# Fitting a nanobody to a charged helix on a UPF0235 protein

The site on UPF0235 protein A11Q_525, from Pseudobdellovibrionaceae, mixes charged and greasy side chains along a C-terminal helix and its neighboring strand and loops. A binder must cover the nonpolar patches while compensating any charges it takes out of water.

Target sequence: MKLKVLIQPNAKKSEAIGLHDGAVKIKIKAPPVDGAANEALIAFISKTLSIPKKNVTILHGHTGRNKLLEIDYDANVDDVIRLLCQDR

Starting nanobody (VHH): QVQLQESGGGLVQAGGSLRLSCAASGSTFSKNSIGWYRQAPGKQRELLASINSKGKTTYADSVKDRFTISRDNAKNTVYLQINSLKPEDTAVYYCNSLRLLPSGGYLSYWGQGTQVTVSS

Numbering runs sequentially along each chain, not by an antibody scheme. All structures here are computed models, so every effect on binding is a prediction.

## The CDR loops along the target's C-terminal end

Trial 1 mutates the binder's lysine 54 to histidine, in CDR2, where the lysine rests against the target's Asp87. Relative to the starting design, the variant is predicted to bind about the same and is not kept. His54 holds the contact and adds a hydrogen bond to Asp87, while the binder's Thr58 leaves the target's Leu19. A full positive charge seems unnecessary here.

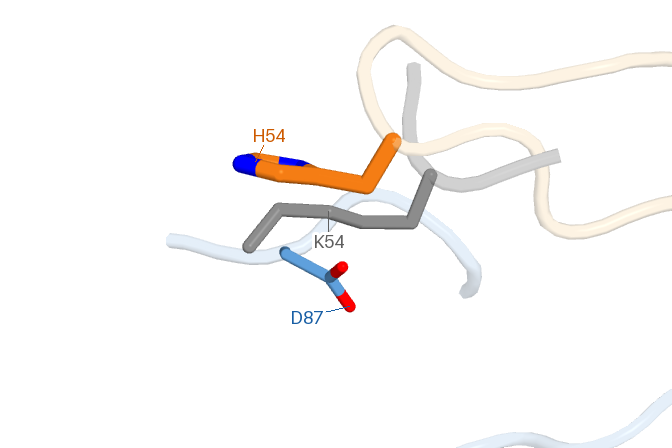
Lysine 54 to histidine beside the target's Asp87, with the old side chain gray, the new one orange and target residues blue. Dashes in these pictures mark polar contacts in a single prediction; the discussion ignores those that don't recur across predictions.

Trial 2 combines serine 33 to tyrosine in CDR1 with glycine 104 to asparagine in CDR3. Ser33 hydrogen-bonds to the target's Arg82 and touches its Gln86; Gly104 grazes the target's Leu49, Ser50 and Tyr73. The mutant is expected to bind less avidly than the starting design. No reliable pose emerges. A ring may crowd the serine's polar niche, though the two mutations are not separated.

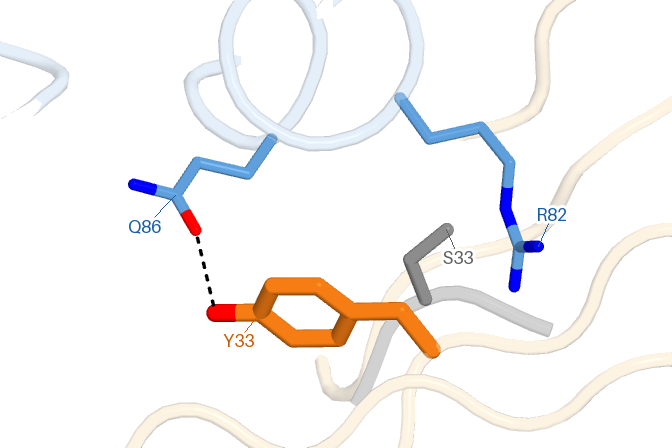
Serine 33 to tyrosine, with the target's Arg82 and Gln86.

Trial 3 changes lysine 54 to arginine, again opposite the target's Asp87. With this mutation, the complex is predicted to be about as stable as before, and the lysine stays. Arg54 lies against Asp87 without forming a salt bridge, so one cation apparently serves as well as the other.

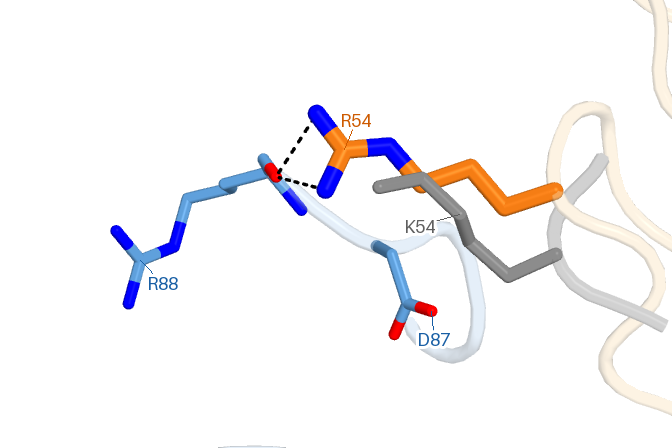
Lysine 54 to arginine, with the target's Asp87 and Arg88.

Trial 4 pairs lysine 56 to aspartate in CDR2 with leucine 98 to glutamate in CDR3. Lys56 only brushes the target's Glu15, whereas Leu98 sits against the target's Asp79 and Arg82 and hydrogen-bonds to its Gln86 through the backbone. Predicted affinity falls relative to the starting design. The pose is uncertain, but each new carboxylate would face an acidic neighbor, and either could be responsible.

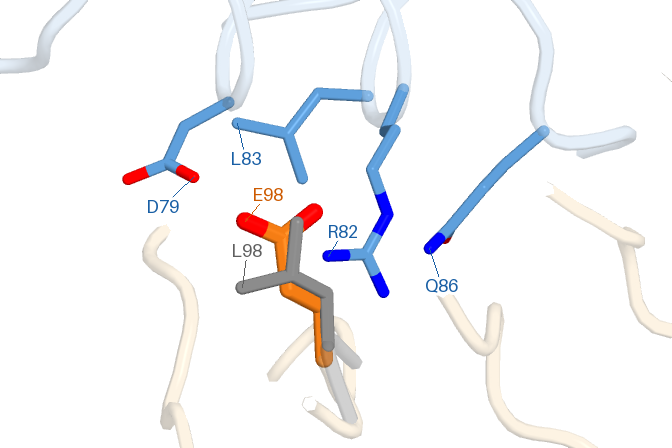
Leucine 98 to glutamate, laid onto the earlier pose, with the target's Asp79, Arg82, Leu83 and Gln86.

Trial 5 makes lysine 54 to glutamate, next to the target's Asp87, and glycine 104 to phenylalanine, at the fringe near the target's Tyr73. The pair is expected to yield a looser binder. Phe104 reaches the target's Ile51 and Tyr73, but Glu54 brings a like charge close to Asp87. Repulsion may outweigh the added packing, although the ring could carry its own cost.

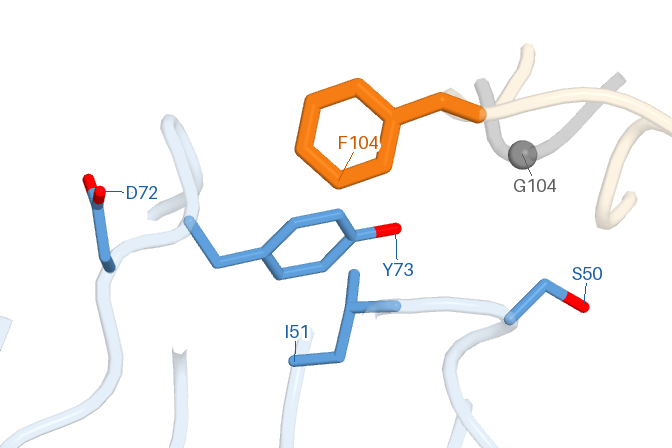
Glycine 104 to phenylalanine, the old binder laid onto the new pose, with the target's Ser50, Ile51, Asp72 and Tyr73.

Trial 6 changes tyrosine 106 to valine, removing a CDR3 ring that covers the target's Tyr73, Ala75 and Leu83. The prediction places it level with the starting design, which is retained. Val106 hardly reaches Tyr73 and Leu83, while the binder's Tyr37 gains contact with the target's Asp78 and Arg82, perhaps compensating.

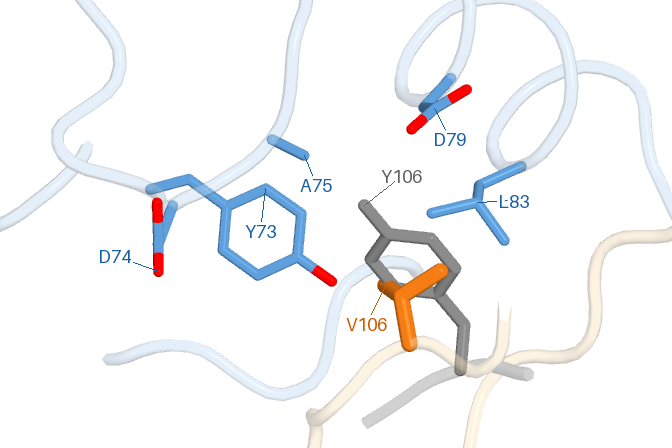
Tyrosine 106 to valine, with the target's Tyr73, Ala75, Asp79 and Leu83.

Trial 7 joins isoleucine 34 to threonine in CDR1 with leucine 98 to arginine. Ile34 skims the target's Arg82, and Leu98 leans on both that residue and the target's Asp79. Relative to the starting design, this variant is predicted to bind far worse. It has no dependable pose. Both charged replacements of Leu98 have fared poorly, suggesting a preference for a nonpolar side chain, but each came with a second mutation.

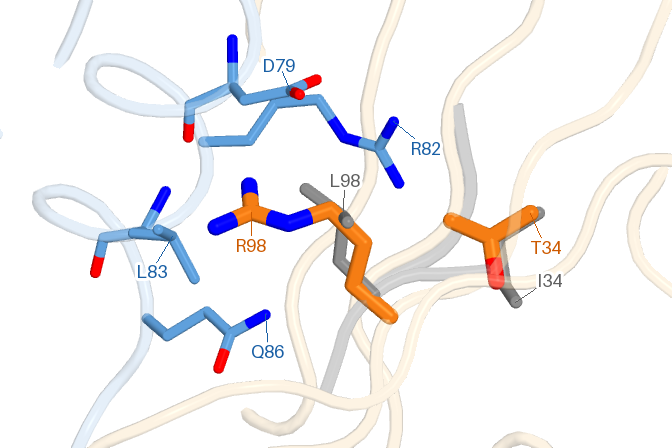
Leucine 98 to arginine and isoleucine 34 to threonine, laid onto the earlier pose, with the target's Asp79, Arg82, Leu83 and Gln86.

## The CDR2 strands and the flanks of the helix

Trial 8 mutates threonine 58 to phenylalanine, at a CDR2 position touching the target's Leu19. The mutant is expected to bind more avidly than the starting design and becomes the best design so far. Phe58 spans the target's Gly18 and Leu19 on the strand and its Ile81, Arg82 and Cys85 on the helix. The ring likely buries a largely nonpolar patch that threonine is too short to cover.

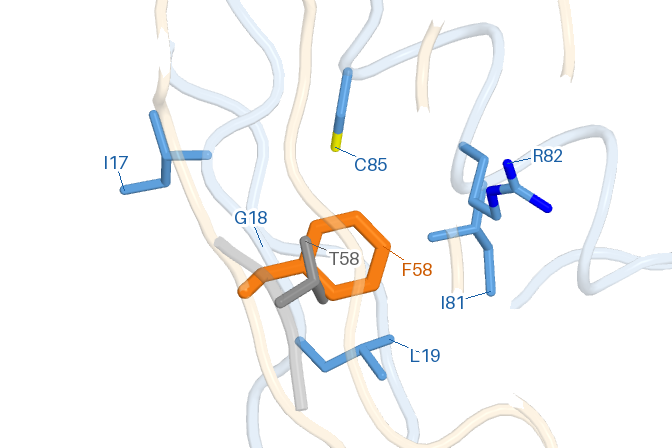
Threonine 58 to phenylalanine, with the target's Gly18, Leu19, Ile81, Arg82 and Cys85.

Trial 9 changes the binder's serine 50 to aspartate, in CDR2, where the serine lies against the target's Arg82. The complex is predicted to be more stable, and Asp50 is carried forward with Phe58. The carboxylate forms a salt bridge with Arg82, plausibly compensating a charge that the binder encloses. The binder's Ser33 shifts its side-chain hydrogen bond from Arg82 to the target's Gln86, which also gains backbone bonding from the binder's Leu98 and Leu100.

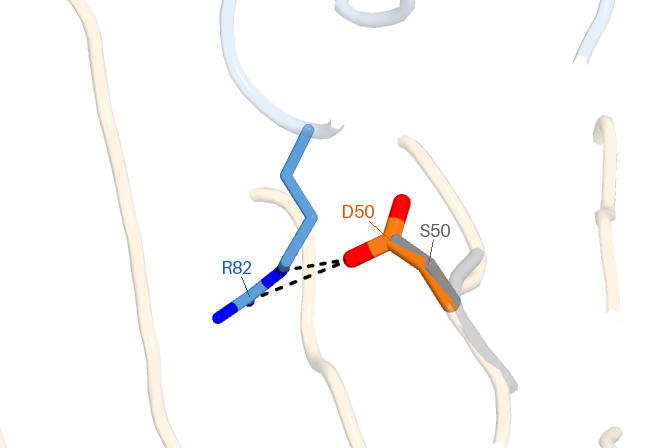
The binder's serine 50 to aspartate, with the target's Arg82.

Trial 10 tries tyrosine 106 to leucine. The tyrosine covers the target's Tyr73, Ala75 and Leu83 and now also hydrogen-bonds to its Asp79. Computed affinity falls relative to the best design so far. Leu106 retains only Leu83, and the binder's Asn52 loses its bond to the target's Cys85 backbone. Valine was tolerated in the starting design, so the tyrosine may matter more once its hydroxyl engages Asp79.

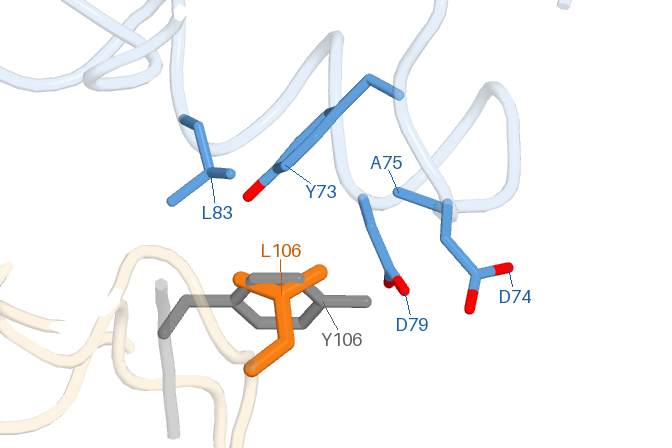
Tyrosine 106 to leucine, with the target's Tyr73, Ala75, Asp79 and Leu83.

Trial 11 returns phenylalanine 58 to threonine, removing the ring between the target's strand and helix. The mutation is predicted to yield a far looser binder. Thr58 touches only the target's Leu19, suggesting that the Asp50 salt bridge cannot substitute for the lost packing.

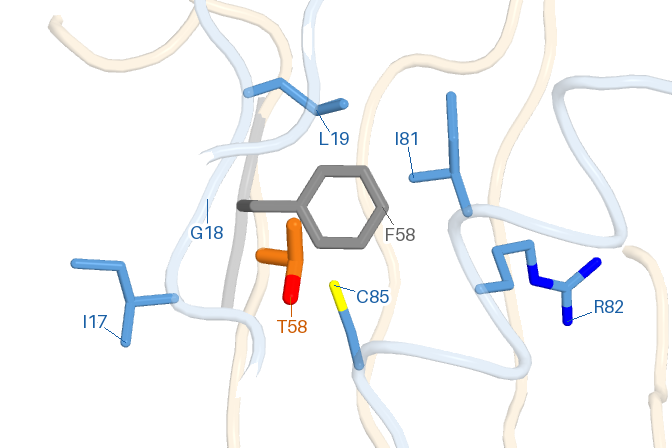
Phenylalanine 58 to threonine, with the target's Gly18, Leu19, Ile81, Arg82 and Cys85.

Trial 12 combines lysine 31 to leucine in CDR1 with aspartate 50 to serine. Lys31 has no persistent partner, and Asp50 pairs with the target's Arg82. Modeling places the variant far below the best design so far. No trustworthy pose results. Losing the salt bridge is the likelier cause, though Leu31 may contribute.

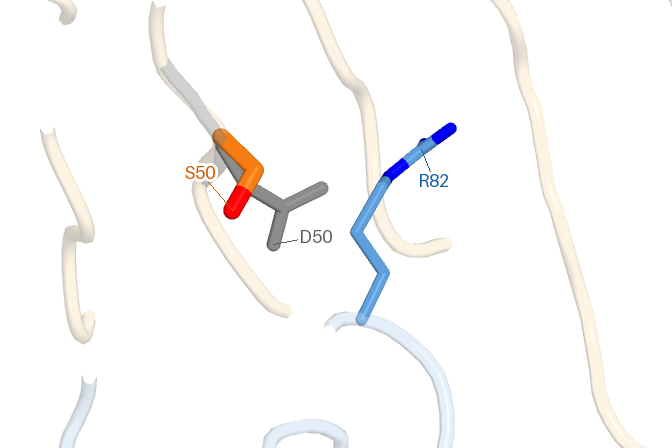
Aspartate 50 to serine, laid onto the earlier pose, with the target's Arg82.

## From the target's tail across the helix to Tyr73

Trial 13 pairs lysine 56 to tyrosine with arginine 99 to lysine in CDR3. Lys56 now lies against the target's Arg88, while Arg99 grazes the target's Leu83 and Gln86. Relative to the best design so far, the variant is predicted to bind better, and both mutations are carried forward. Tyr56 keeps the Arg88 contact, and Lys99 just brushes Gln86. Replacing a cation beside an arginine with a neutral ring could relieve repulsion, but neither mutation can be credited alone.

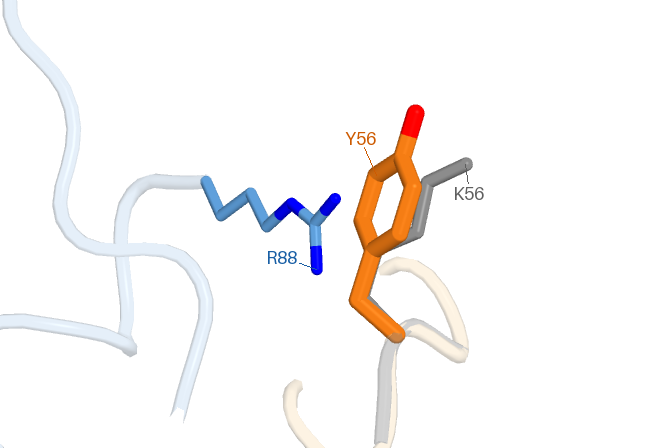
Lysine 56 to tyrosine, with the target's Arg88.

Trial 14 tests phenylalanine 58 to threonine in this new background, where the ring still touches the target's Gly18, Leu19, Ile81, Arg82 and Cys85. The mutant is expected to bind less avidly than the best design so far. Thr58 reaches Gly18 and Leu19 but none of the helix residues, again pointing to the value of bridging both elements.

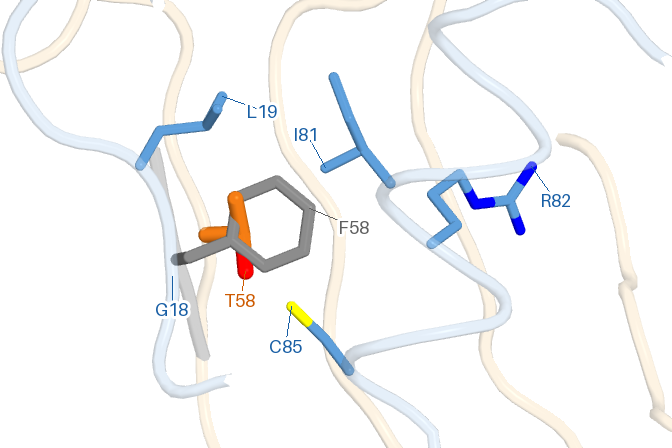
Phenylalanine 58 to threonine, with the target's Gly18, Leu19, Ile81, Arg82 and Cys85.

Trial 15 makes serine 33 to leucine and leucine 100 to tyrosine in CDR3. Ser33 hydrogen-bonds to the target's Arg82 and Gln86; Leu100 rests on the target's Leu83 and bonds to Gln86 through its backbone. The complex is expected to be far less stable. The model settles on no convincing pose. Either larger side chain could disturb the bonding around Gln86.

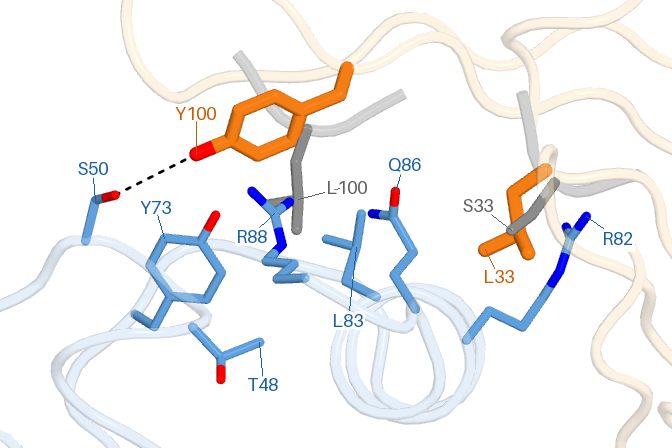
Leucine 100 to tyrosine and serine 33 to leucine, with target residues including Tyr73, Arg82, Leu83 and Gln86.

Trial 16 combines tyrosine 56 to methionine, against the target's Arg88, with glycine 105 to serine, where CDR3 skims the target's Tyr73. Predicted affinity stays level with the best design so far, and neither is adopted. Met56 preserves the Arg88 contact, Ser105 finds no lasting partner, and the binder's Thr57 and Gly104 gain backbone bonds to Arg88 and Tyr73, respectively. Position 56 may not need an aromatic ring.

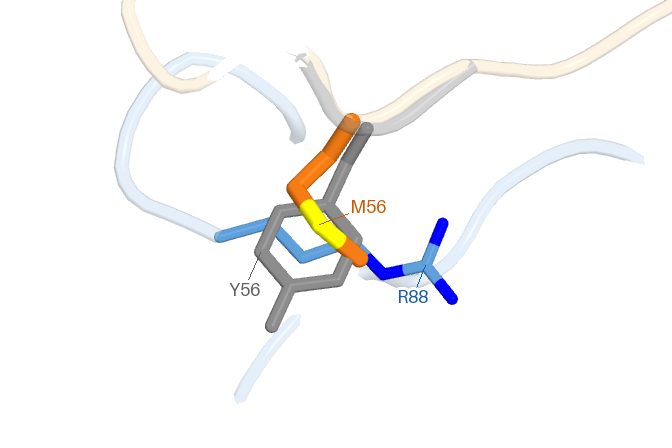
Tyrosine 56 to methionine, with the target's Arg88.

Trial 17 makes glycine 104 to asparagine alone, at a position that now just brushes the target's Ser50. It is predicted to yield an equivalent binder and is not kept. Asn104 makes only glancing contacts with the target's Leu49, Ser50, Ile51 and Tyr73. This tolerance, albeit in a different background, points toward Tyr33 as the liability in trial 2.

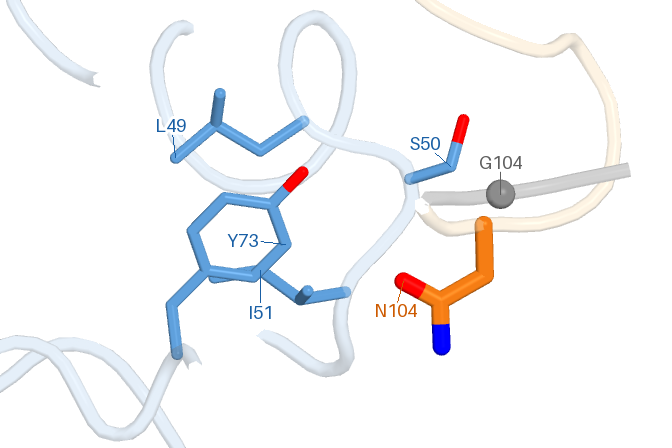
Glycine 104 to asparagine, with the target's Leu49, Ser50, Ile51 and Tyr73.

Trial 18 pairs serine 97 to leucine with glycine 105 to aspartate. These CDR3 residues lightly touch the target's Arg82 and Tyr73, respectively. The prediction places the pair level with the best design so far, which stands. Leu97 stays marginal and Asp105 has no stable contact, so both side chains probably lie outside the working interface.

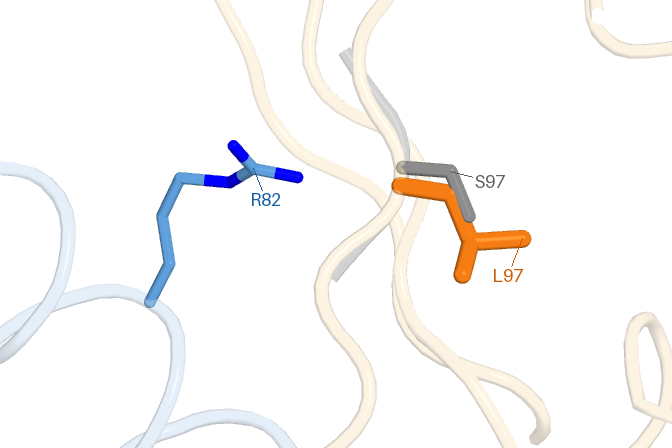
Serine 97 to leucine, with the target's Arg82.

Trial 19 changes aspartate 50 to serine alone, removing the salt-bridge partner of the target's Arg82. Relative to the best design so far, this variant is predicted to bind far worse. The binder's Ser50 and Ser33 hydrogen-bond to Arg82, while its Ser33, Leu98 and Leu100 lose bonds to the target's Gln86. Neutral hydroxyls appear to be a poor substitute for the carboxylate, which may also support the neighboring network.

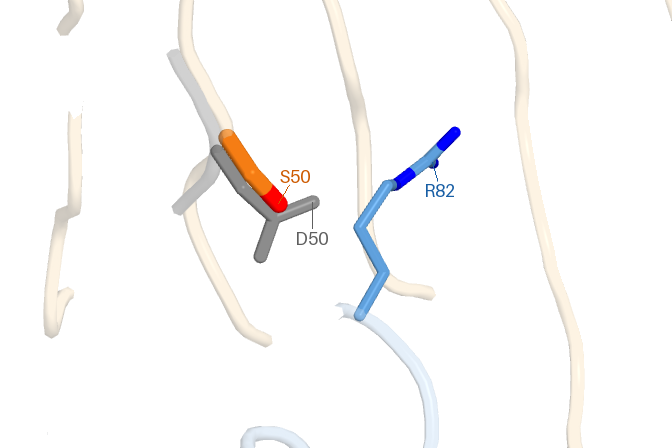
Aspartate 50 to serine, with the target's Arg82.

## The whole interface

The best design overall comes from trial 13 and carries Asp50, Tyr56, Phe58 and Lys99. It is predicted to bind far better than the starting design, with a confidently modeled interface.

Final sequence: QVQLQESGGGLVQAGGSLRLSCAASGSTFSKNSIGWYRQAPGKQRELLADINSKGYTFYADSVKDRFTISRDNAKNTVYLQINSLKPEDTAVYYCNSLKLLPSGGYLSYWGQGTQVTVSS

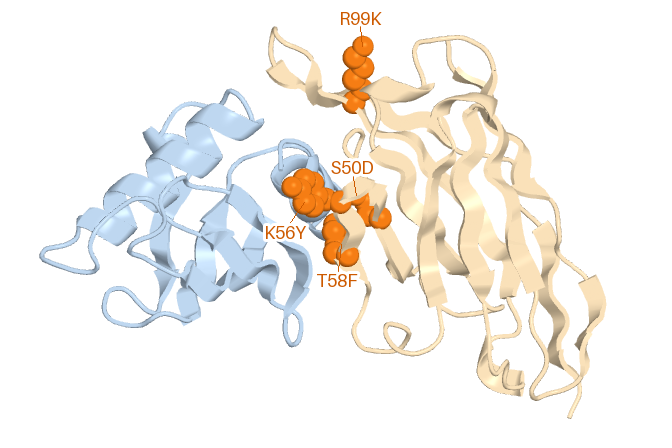
The final complex, with the target pale blue, the binder pale orange and the side chains that differ from the start as orange spheres.

The predictions most clearly favor two features: aspartate at binder position 50 to pair with the target's Arg82, and phenylalanine at 58 to bridge the target's Leu19 strand and the helix at Ile81 and Cys85. The binder's Tyr37, Leu47 and Asn96 also surround Arg82, and its Asn52 bonds to the helix end, though these go untested. Tyr106 is worth keeping to cover the target's Tyr73 and Leu83 and bond to its Asp79.

More tentatively, because the evidence comes from paired mutations, the models favor small, polar Ser33, leucines at 98 and 100 along the helix, and a sizable neutral residue at 56 against the target's Arg88. They caution against bulk at 33, charge at 98, and an acid at 54 facing the target's Asp87.